# Shaping an antibody against a Reinekea sulfurtransferase

The target is a rhodanese-related protein sulfurtransferase from Reinekea, or possibly one domain of it: MFGFLKKLFADDTDALLDALRQGASIIDVRSAAEFSSGSVTGAINIAHTDIGNAQIQIATLSVPIIVCCASGMRSSMALEELKRMGFDPVINGKTWNRIEQLKQKL

The starting binder is an antibody Fv, a pair of heavy and light variable domains: VH: EVQLVQSGAEVKKPGESLKISCKGSGYDFKKYFIGWVRQMPGKGLEWMGIIYPGQSITRYSPSFQGQVTISADKSISTAYLQWSSLKASDTAMYYCARLVIGGGSLRFDIWGQGTMVTVSS VL: DIQMTQSPSTLSASVGDRVTITCRASQSIGNYIAWYQQRPGKAPKLLIYKASNLASGVPSRFSGSGSGTEFTLTISSLQPDDFATYYCQHGRIGRLILTFGQGTKVEIK

A model of the two together, with the target as the first chain:
């Protein structure tokens, strides 16, 4: 039980930091309204429901690709869709605040 | 019917400029990449670069970066390949092809008929 | 950069023969490979994409297999129209770089 919860919160931090060091592309998968209220510096907005229709736009981005949202739920859905579409590496950054905080450590 | 129709054969001298064309029809031209592929006489296929006309995004093969210019005019559904100063070694068949993306794979599903370019003194 | 190497460079075969062409990638490319046929004097034609999927209108005697670094194109029973040059090609989303193999010419024996 506790190992599962710890894995949920901690197991992708090193991969996320490595991706940020490589200059990863960041997609905020929240709504346009949410994005306009603030996000990670340099992120682009593609709502999670639009990921499947944005293949060309996403193809022009640099890998690795980091997805984020408000709570991690929409970013998890977007991650699975990106993997299904063939994108690699793709990383669930969970919340955009988390990514912004990690970028400040770089 | 989805088609790519290329401009006609060219006979040029070294140092001359050239712009050849590739016109798409039967599909929404600006929503697909167009690639250019060179085939020197008796040789294989060489990818030169691609363009996404909808946003004028280009990518060149390292071997062709700075050697040619790829452009498009989406209002007339046409892509272009251009040399500012031709060399005899530019003698080749040049194909345009529509690039499609599916399941992460990039492939050329529709090809133009080719434009033969001959550069000789 | 990924290099694609085909073997053999040339093969001789008769109508009805089973023909196998190999393509090797310099590093793992998953299944992000396509195969093309080019008949003399004609533009290339897509045969196979994503290693094993037949393109529209391609006869079932053509098949593809492989993953990682080694891929094959097989013609189960060679027909007269199959005397051509075959190319493998790698390209995947996120890099927008494409690479062809050097080609395999299938000649009449």
């Amino acid at each position: 039980m506790f190992g599962f919860l710890k894995k949920l919160f901690a197991d992708d931090t090193d991969a996320l930091l490595d991706a940020l060091r490589q200059g990863a592309s960041i997609i905020d998968v929240r709504s346009a309204a949410e994005f306009s209220s603030g996000s990670v510096t340099g992120a682009i907005n593609i709502a999670h429901t639009d990921i499947g229709n944005a293949q060309i736009q996403i193809a022009t981005l640099s890998v690795p690709i980091i997805v984020c949202c408000a709570s991690g739920m929409r970013s998890s859905m977007a991650l699975e869709e990106l993997k299904r579409m063939g994108f690699d590496p793709v990383i669930n950054g969970k919340t955009w605040n988390r990514i912004e905080q990690l970028k400040q450590k770089l | 019917e989805v088609q790519l129709v290329q401009s006609g054969a060219e006979v040029k001298k070294p140092g001359e400029s050239l712009k050849i064309s590739c016109k798409g029809s039967g599909y929404d031209f600006k929503k697909y990449f167009i690639g250019w592929v060179r085939q020197m006489p008796g040789k294989g296929l060489e990818w030169m670069g691609i363009i996404y006309p909808g946003q004028s995004i280009t990518r060149y093969s390292p071997s062709f970066q700075g050697q040619v210019t790829i452009s498009a005019d989406k209002s007339i559904s046409t892509a272009y390949l251009q040399w500012s100063s031709l060399k005899a070694s530019d003698t080749a068949m040049y194909y345009c092809a529509r690039l499609v993306i599916g399941g992460g794979s990039l492939r050329f599903d529709i090809w133009g008929q080719g434009t033969m370019v001959t550069v000789s003194s | 950069d990924i290099q694609m190497t085909q073997s053999p460079s040339t093969l001789s075969a008769s109508v009805g023969d089973r023909v196998t062409i190999t393509c090797r990638a310099s590093q793992s490319i998953g299944n992000y490979i396509a195969w093309y046929q080019q008949r003399p004097g004609k533009a290339p034609k897509l045969l196979i994409y994503k290693a094993s999927n037949l393109a529209s209108g391609v006869p079932s005697r053509f098949s593809g297999s492989g993953s990682g670094t080694e891929f094959t194109l097989t013609i189960s029973s060679l027909q007269p129209d199959d005397f051509a040059t075959y190319y493998c090609q790698h390209g995947r989303i996120g890099r927008l770089i494409l690479t062809f193999g050097q080609g395999t010419k299938v000649e009449i024996k």

The site takes in a helical stretch (Gln55, Ile56, Gln57, Ala59 and Thr60), the loop from Leu61 to Val63, the helical residue Met85 and the loop from Gly86 to Pro89. Target residues carry no prefix, while binder residues take H: for heavy or L: for light. Numbering runs sequentially along each chain, not by an antibody scheme, and the binding loops are called CDRs. All structures and binding outcomes here are predictions, with no measured affinities behind them.

Each swap is made on the best sequence so far, the working design, and judged against it.

## Design 1

Swapping H:isoleucine 57 to leucine, in CDR-H2, sends computed binding down. The side chain keeps its size and greasiness, but its branch moves one carbon outward. Neither version is placed reliably on the target, so contacts cannot explain the loss.

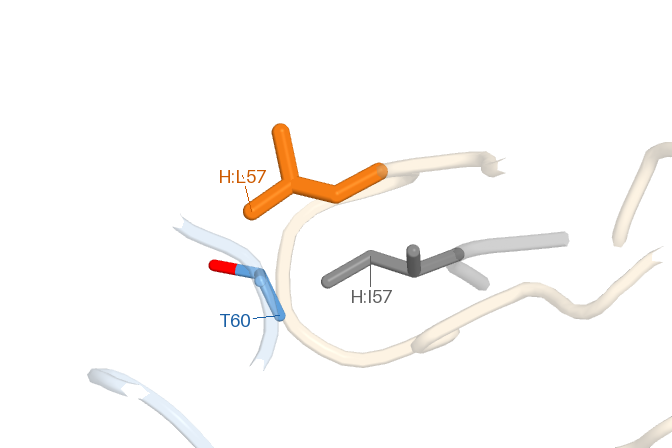
H:isoleucine 57 to leucine beside Thr60, with the old side chain in gray, the new one in orange and the target in blue. These views use one predicted model apiece and draw its polar contacts as dashes; the text goes by what most predictions agree on, which may be fewer bonds.

## Design 2

Changing H:glycine 104 to aspartate gives a poorer predicted binder. Aspartate adds a negative charge to CDR-H3 and restricts a backbone that glycine leaves flexible. Either could matter, but the binding geometry is too uncertain to tell.

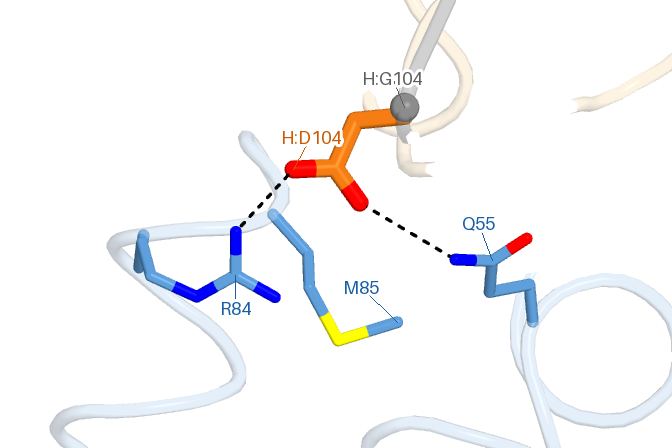
H:glycine 104 to aspartate near Gln55, Arg84 and Met85, with the old binder laid onto the new pose.

## Design 3

With H:glycine 102 to serine, also in CDR-H3, computed binding holds about level. A small polar side chain seems tolerated, although the antibody's placement remains unsettled. The starting sequence stays the working design.

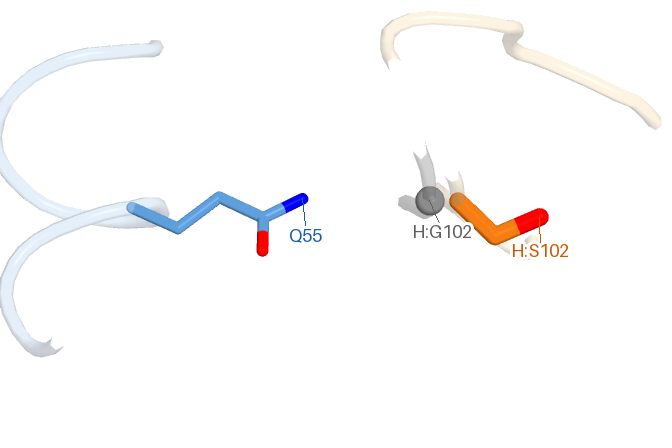
H:glycine 102 to serine, shown with Gln55.

## Design 4

The swap of L:arginine 92 to tyrosine underperforms in silico. In CDR-L3, a flexible, positively charged side chain gives way to a neutral aromatic one. There are no dependable contacts to compare before and after.

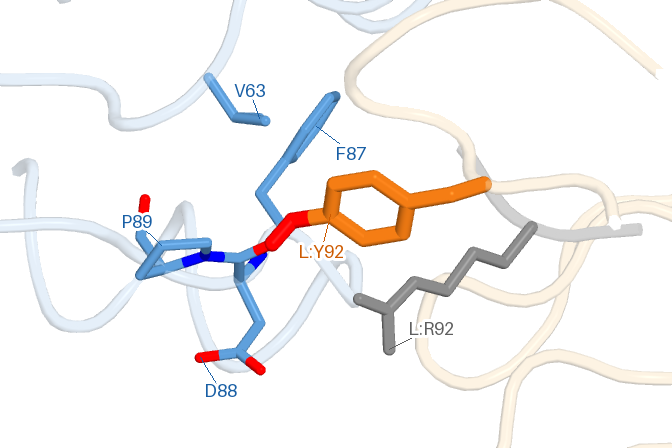
L:arginine 92 to tyrosine, with Val63, Phe87, Asp88 and Pro89.

## Design 5

Pairing L:arginine 92 to asparagine with L:glycine 94 to alanine makes the antibody less likely to bind, by the model. CDR-L3 loses both a charge and some backbone freedom. The complex remains uncertain, and neither swap can be blamed alone.

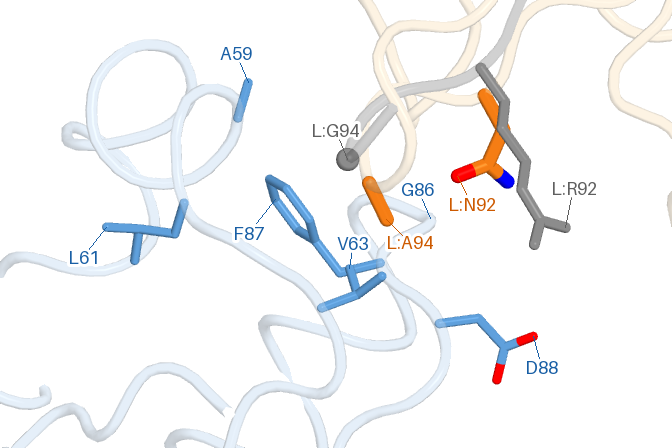
L:arginine 92 to asparagine and L:glycine 94 to alanine, with target residues including Val63, Gly86 and Phe87.

## Design 6

Computed binding goes down with H:phenylalanine 33 to tryptophan, in CDR-H1. The larger double ring may be harder to accommodate, though no trustworthy structure of the complex supports that guess.

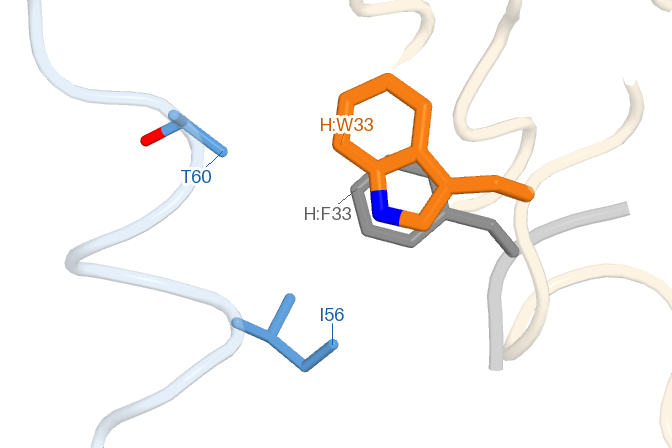
H:phenylalanine 33 to tryptophan, beside Ile56 and Thr60.

## Design 7

The antibody carrying L:isoleucine 93 to glutamine is expected to be a weaker binder. A longer, polar side chain may suit this CDR-L3 position less than a branched hydrocarbon does, but the contacts are unresolved in both versions.

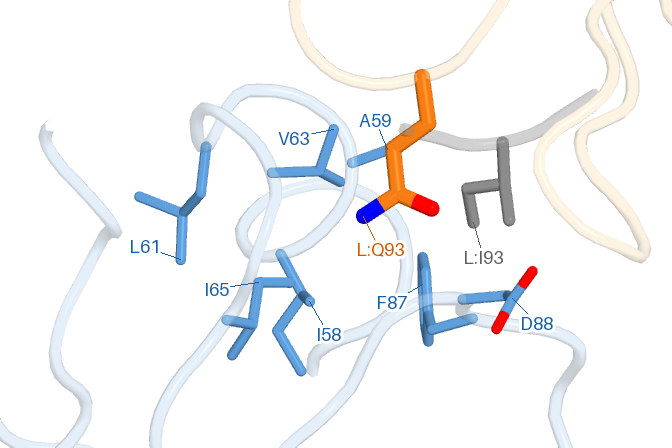
L:isoleucine 93 to glutamine, with target residues including Ala59, Val63 and Phe87.

## Design 8

Taking H:phenylalanine 33 to tyrosine yields a poorer predicted binder. Only a hydroxyl is added, and again there is no reliable placement. Together with the tryptophan result, this suggests that the position dislikes extra bulk or polarity.

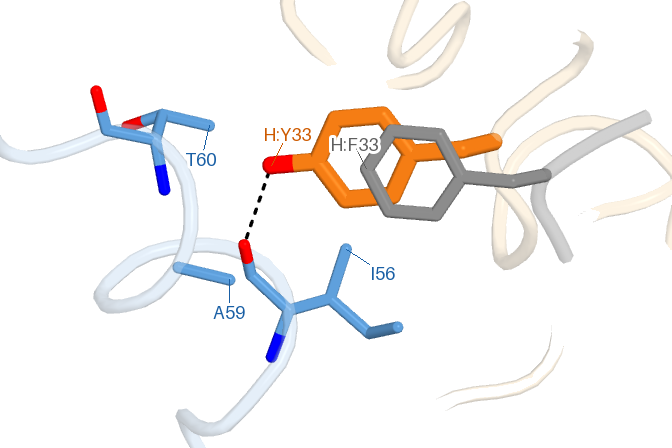
H:phenylalanine 33 to tyrosine, with Ile56, Ala59 and Thr60.

## Design 9

Together, H:tyrosine 52 to lysine and H:isoleucine 101 to arginine underperform in silico. They put positive charges in place of an aromatic ring in CDR-H2 and a hydrocarbon in CDR-H3. Lost nonpolar surface is a plausible cause, but the geometry is uncertain and the two effects cannot be separated.

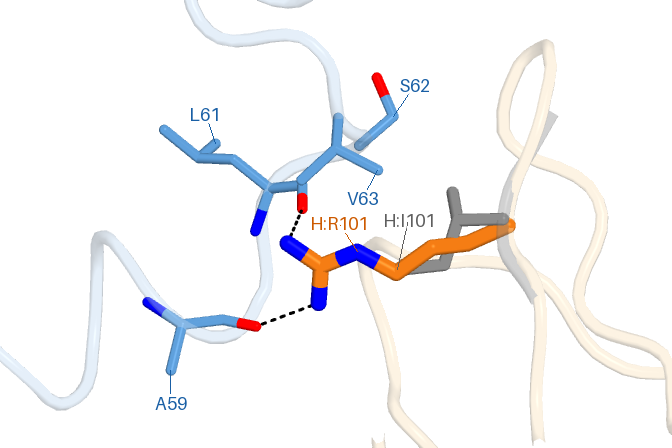
H:isoleucine 101 to arginine near Ala59, Leu61, Ser62 and Val63, with the old binder laid onto the new pose.

## Design 10

On swapping L:isoleucine 93 to valine, computed binding goes up sharply. Where the starting antibody has no dependable placement, this one settles onto the target, with L:Val93 resting against Gly86 and Phe87.

Valine keeps isoleucine's nonpolar character and its branch next to the backbone, but is one carbon smaller. Since the longer glutamine fares worse than isoleucine, a reasonable inference is that a compact hydrophobic residue lets CDR-L3 sit close to this target loop. This becomes the working design.

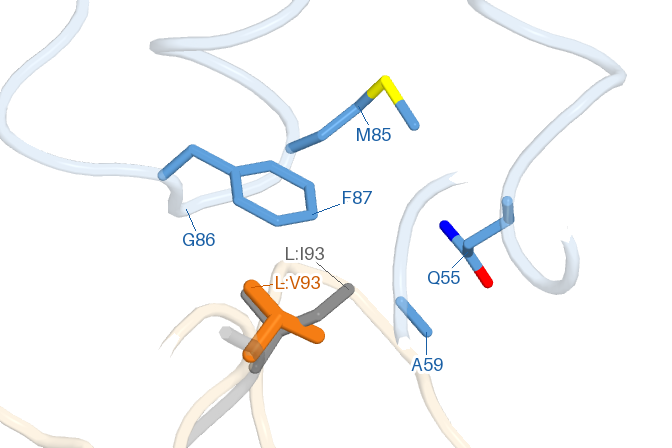
L:isoleucine 93 to valine, with Gln55, Ala59, Met85, Gly86 and Phe87.

## Design 11

Combining H:lysine 31 to methionine with L:arginine 92 to serine produces a far poorer predicted binder. Beforehand, H:Lys31 in CDR-H1 only grazes Ile56, while L:Arg92 hydrogen-bonds to the backbone of Gly86. Afterward, the antibody has no reliable placement at all. Serine is probably too short to make the same bond, although the methionine may share the blame.

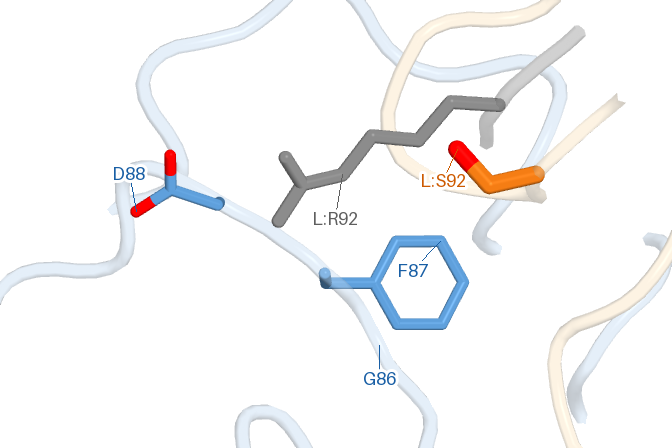
L:arginine 92 to serine, beside Gly86, Phe87 and Asp88.

## Design 12

Swapping H:glycine 102 to asparagine leaves predicted binding essentially unchanged. The glycine just brushes Gln55, and the asparagine makes no lasting target contact. As with serine earlier, little seems to depend on this side chain, and the working design keeps glycine.

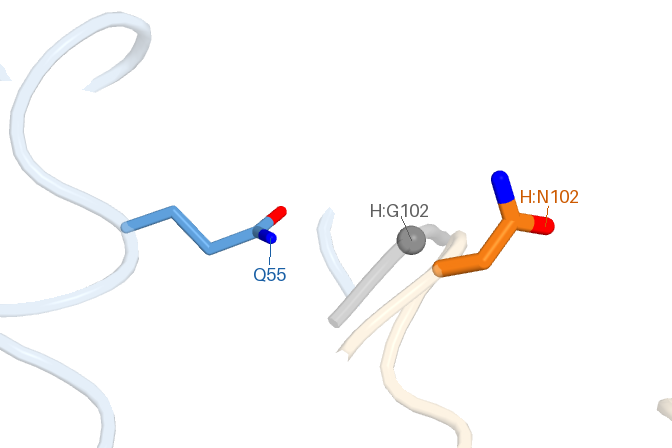
H:glycine 102 to asparagine, shown with Gln55.

## Design 13

With H:tyrosine 52 to tryptophan, the antibody is expected to be a stronger binder. The tyrosine lies against Ile56, whereas the tryptophan also reaches Gln57 and Thr60. Residues three or four apart share a face of a helix, and the broader ring probably covers that face more fully. H:Trp52 joins L:Val93 in the working design.

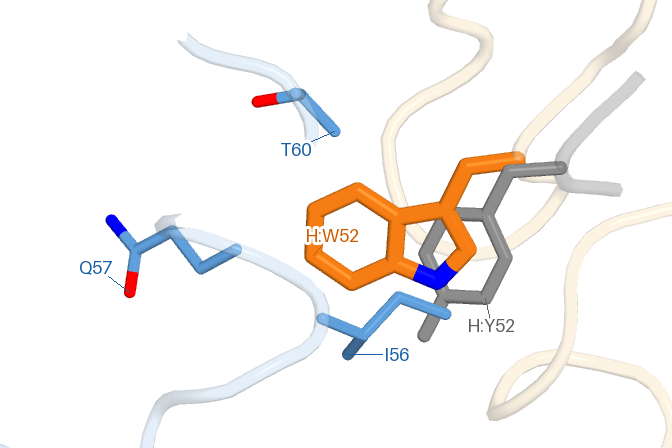
H:tyrosine 52 to tryptophan, with Ile56, Gln57 and Thr60.

## Design 14

The pair H:arginine 59 to lysine and H:valine 100 to glycine outperforms the working design in silico. Local contacts do not explain why. In CDR-H2, H:Arg59 hydrogen-bonds to the backbone of Thr60 and lysine gives that up, while neither H:Val100 nor H:Gly100 in CDR-H3 touches the target consistently.

The gains appear elsewhere: H:Ile101 now presses against Ile56, and L:Arg95 hydrogen-bonds to the backbone of Asp88. The loops may be settling differently, but neither swap can take the credit alone. Both are carried forward.

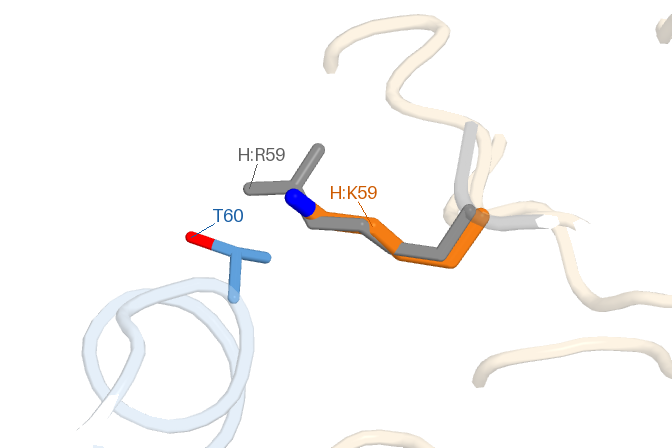
H:arginine 59 to lysine, beside Thr60.

## Design 15

Changing H:tryptophan 52 to phenylalanine brings computed binding down. The smaller ring still meets Ile56 and Thr60 but no longer reaches Gln57, and both H:Phe33 and H:Ile101 lose their packing against Ile56. Tryptophan now leads both single-ring residues tried here, perhaps because it covers the helix and also helps seat its neighbors. It stays in the working design.

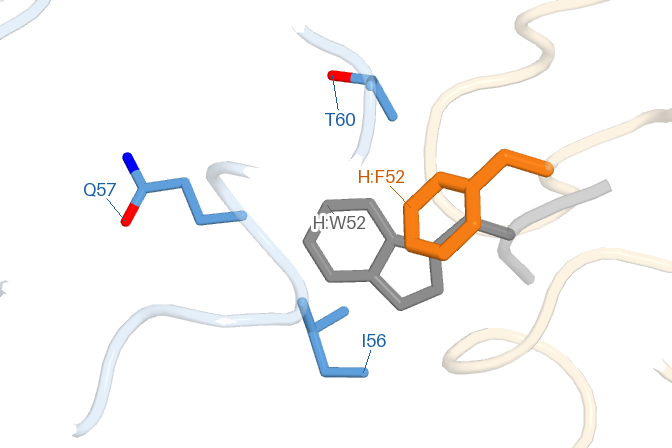
H:tryptophan 52 to phenylalanine, with Ile56, Gln57 and Thr60.

## Design 16

After H:glycine 103 to asparagine and L:arginine 95 to histidine, the antibody is less likely to bind, by the model. H:Gly103 in CDR-H3 skims Gln55, Met85 and Gly86, and asparagine loses the touch on Gly86. In CDR-L3, histidine preserves arginine's packing against Val63 but not its hydrogen bond to the Asp88 backbone. Histidine's shorter reach may explain the decline, though the swaps are not tested separately. Neither is kept.

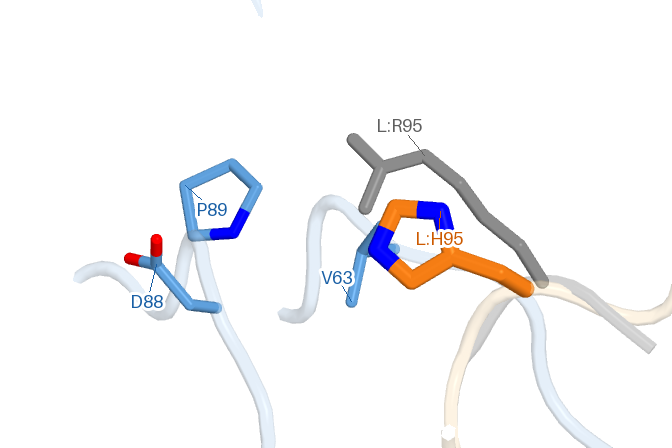
L:arginine 95 to histidine, with Val63, Asp88 and Pro89.

## Design 17

The swap of H:isoleucine 57 to arginine makes a poorer predicted binder. Isoleucine nestles against Thr60, while arginine hydrogen-bonds to it instead. A new hydrogen bond need not repay lost packing and the cost of drawing a charge away from water. Leucine also loses ground here, in the starting background, so isoleucine's shape may matter as well as its greasiness.

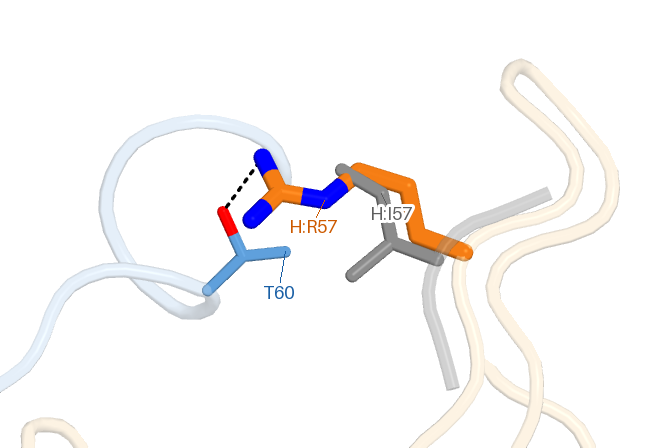
H:isoleucine 57 to arginine, beside Thr60.

## What this target wants from a binder

The best predicted binder overall is design 14: VH: EVQLVQSGAEVKKPGESLKISCKGSGYDFKKYFIGWVRQMPGKGLEWMGIIWPGQSITKYSPSFQGQVTISADKSISTAYLQWSSLKASDTAMYYCARLGIGGGSLRFDIWGQGTMVTVSS VL: DIQMTQSPSTLSASVGDRVTITCRASQSIGNYIAWYQQRPGKAPKLLIYKASNLASGVPSRFSGSGSGTEFTLTISSLQPDDFATYYCQHGRVGRLILTFGQGTKVEIK

It carries L:isoleucine 93 to valine, H:tyrosine 52 to tryptophan, H:arginine 59 to lysine and H:valine 100 to glycine. It far outperforms the start in silico, and its interface is modelled with moderate confidence.

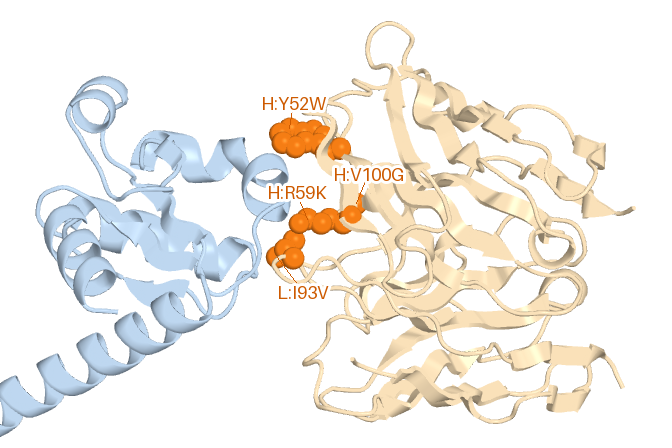
The whole final complex, with the target pale blue, the binder pale orange and side chains that differ from the start as orange spheres.

Against the helix, the predictions favor closely fitted nonpolar side chains from the heavy chain. The broad ring of H:Trp52 covers Ile56, Gln57 and Thr60, and the plain ring of H:Phe33 meets Ile56, Ala59 and Thr60. Branched H:Ile57 rests on Thr60, as does L:Leu96 from the light chain. H:Ile101 lies against Gln55 and Ile56, and its backbone hydrogen-bonds to Gln55.

Along the target's loops, they favor a compact hydrophobic residue, L:Val93, against Gly86 and Phe87. Nearby, long hydrogen-bond donors reach the target backbone: L:Arg92 to Gly86, and L:Arg95 to Asp88 while also leaning on Val63. Glycines supply backbone-to-backbone bonds, H:Gly104 with Met85 and L:Gly94 with Val63. H:Lys59 and H:Gly100 are favored as a pair despite lacking steady contacts, and H:Gly102 tolerates small polar replacements.

The predictions argue against a smaller ring at H:Trp52, a larger or more polar one at H:Phe33, leucine or arginine at H:Ile57, aspartate at H:Gly104 and longer side chains at L:Val93. Every design that replaces L:Arg92, L:Gly94, L:Arg95 or H:Ile101 also loses computed binding, though the last three change only alongside another swap, so their individual roles are less certain.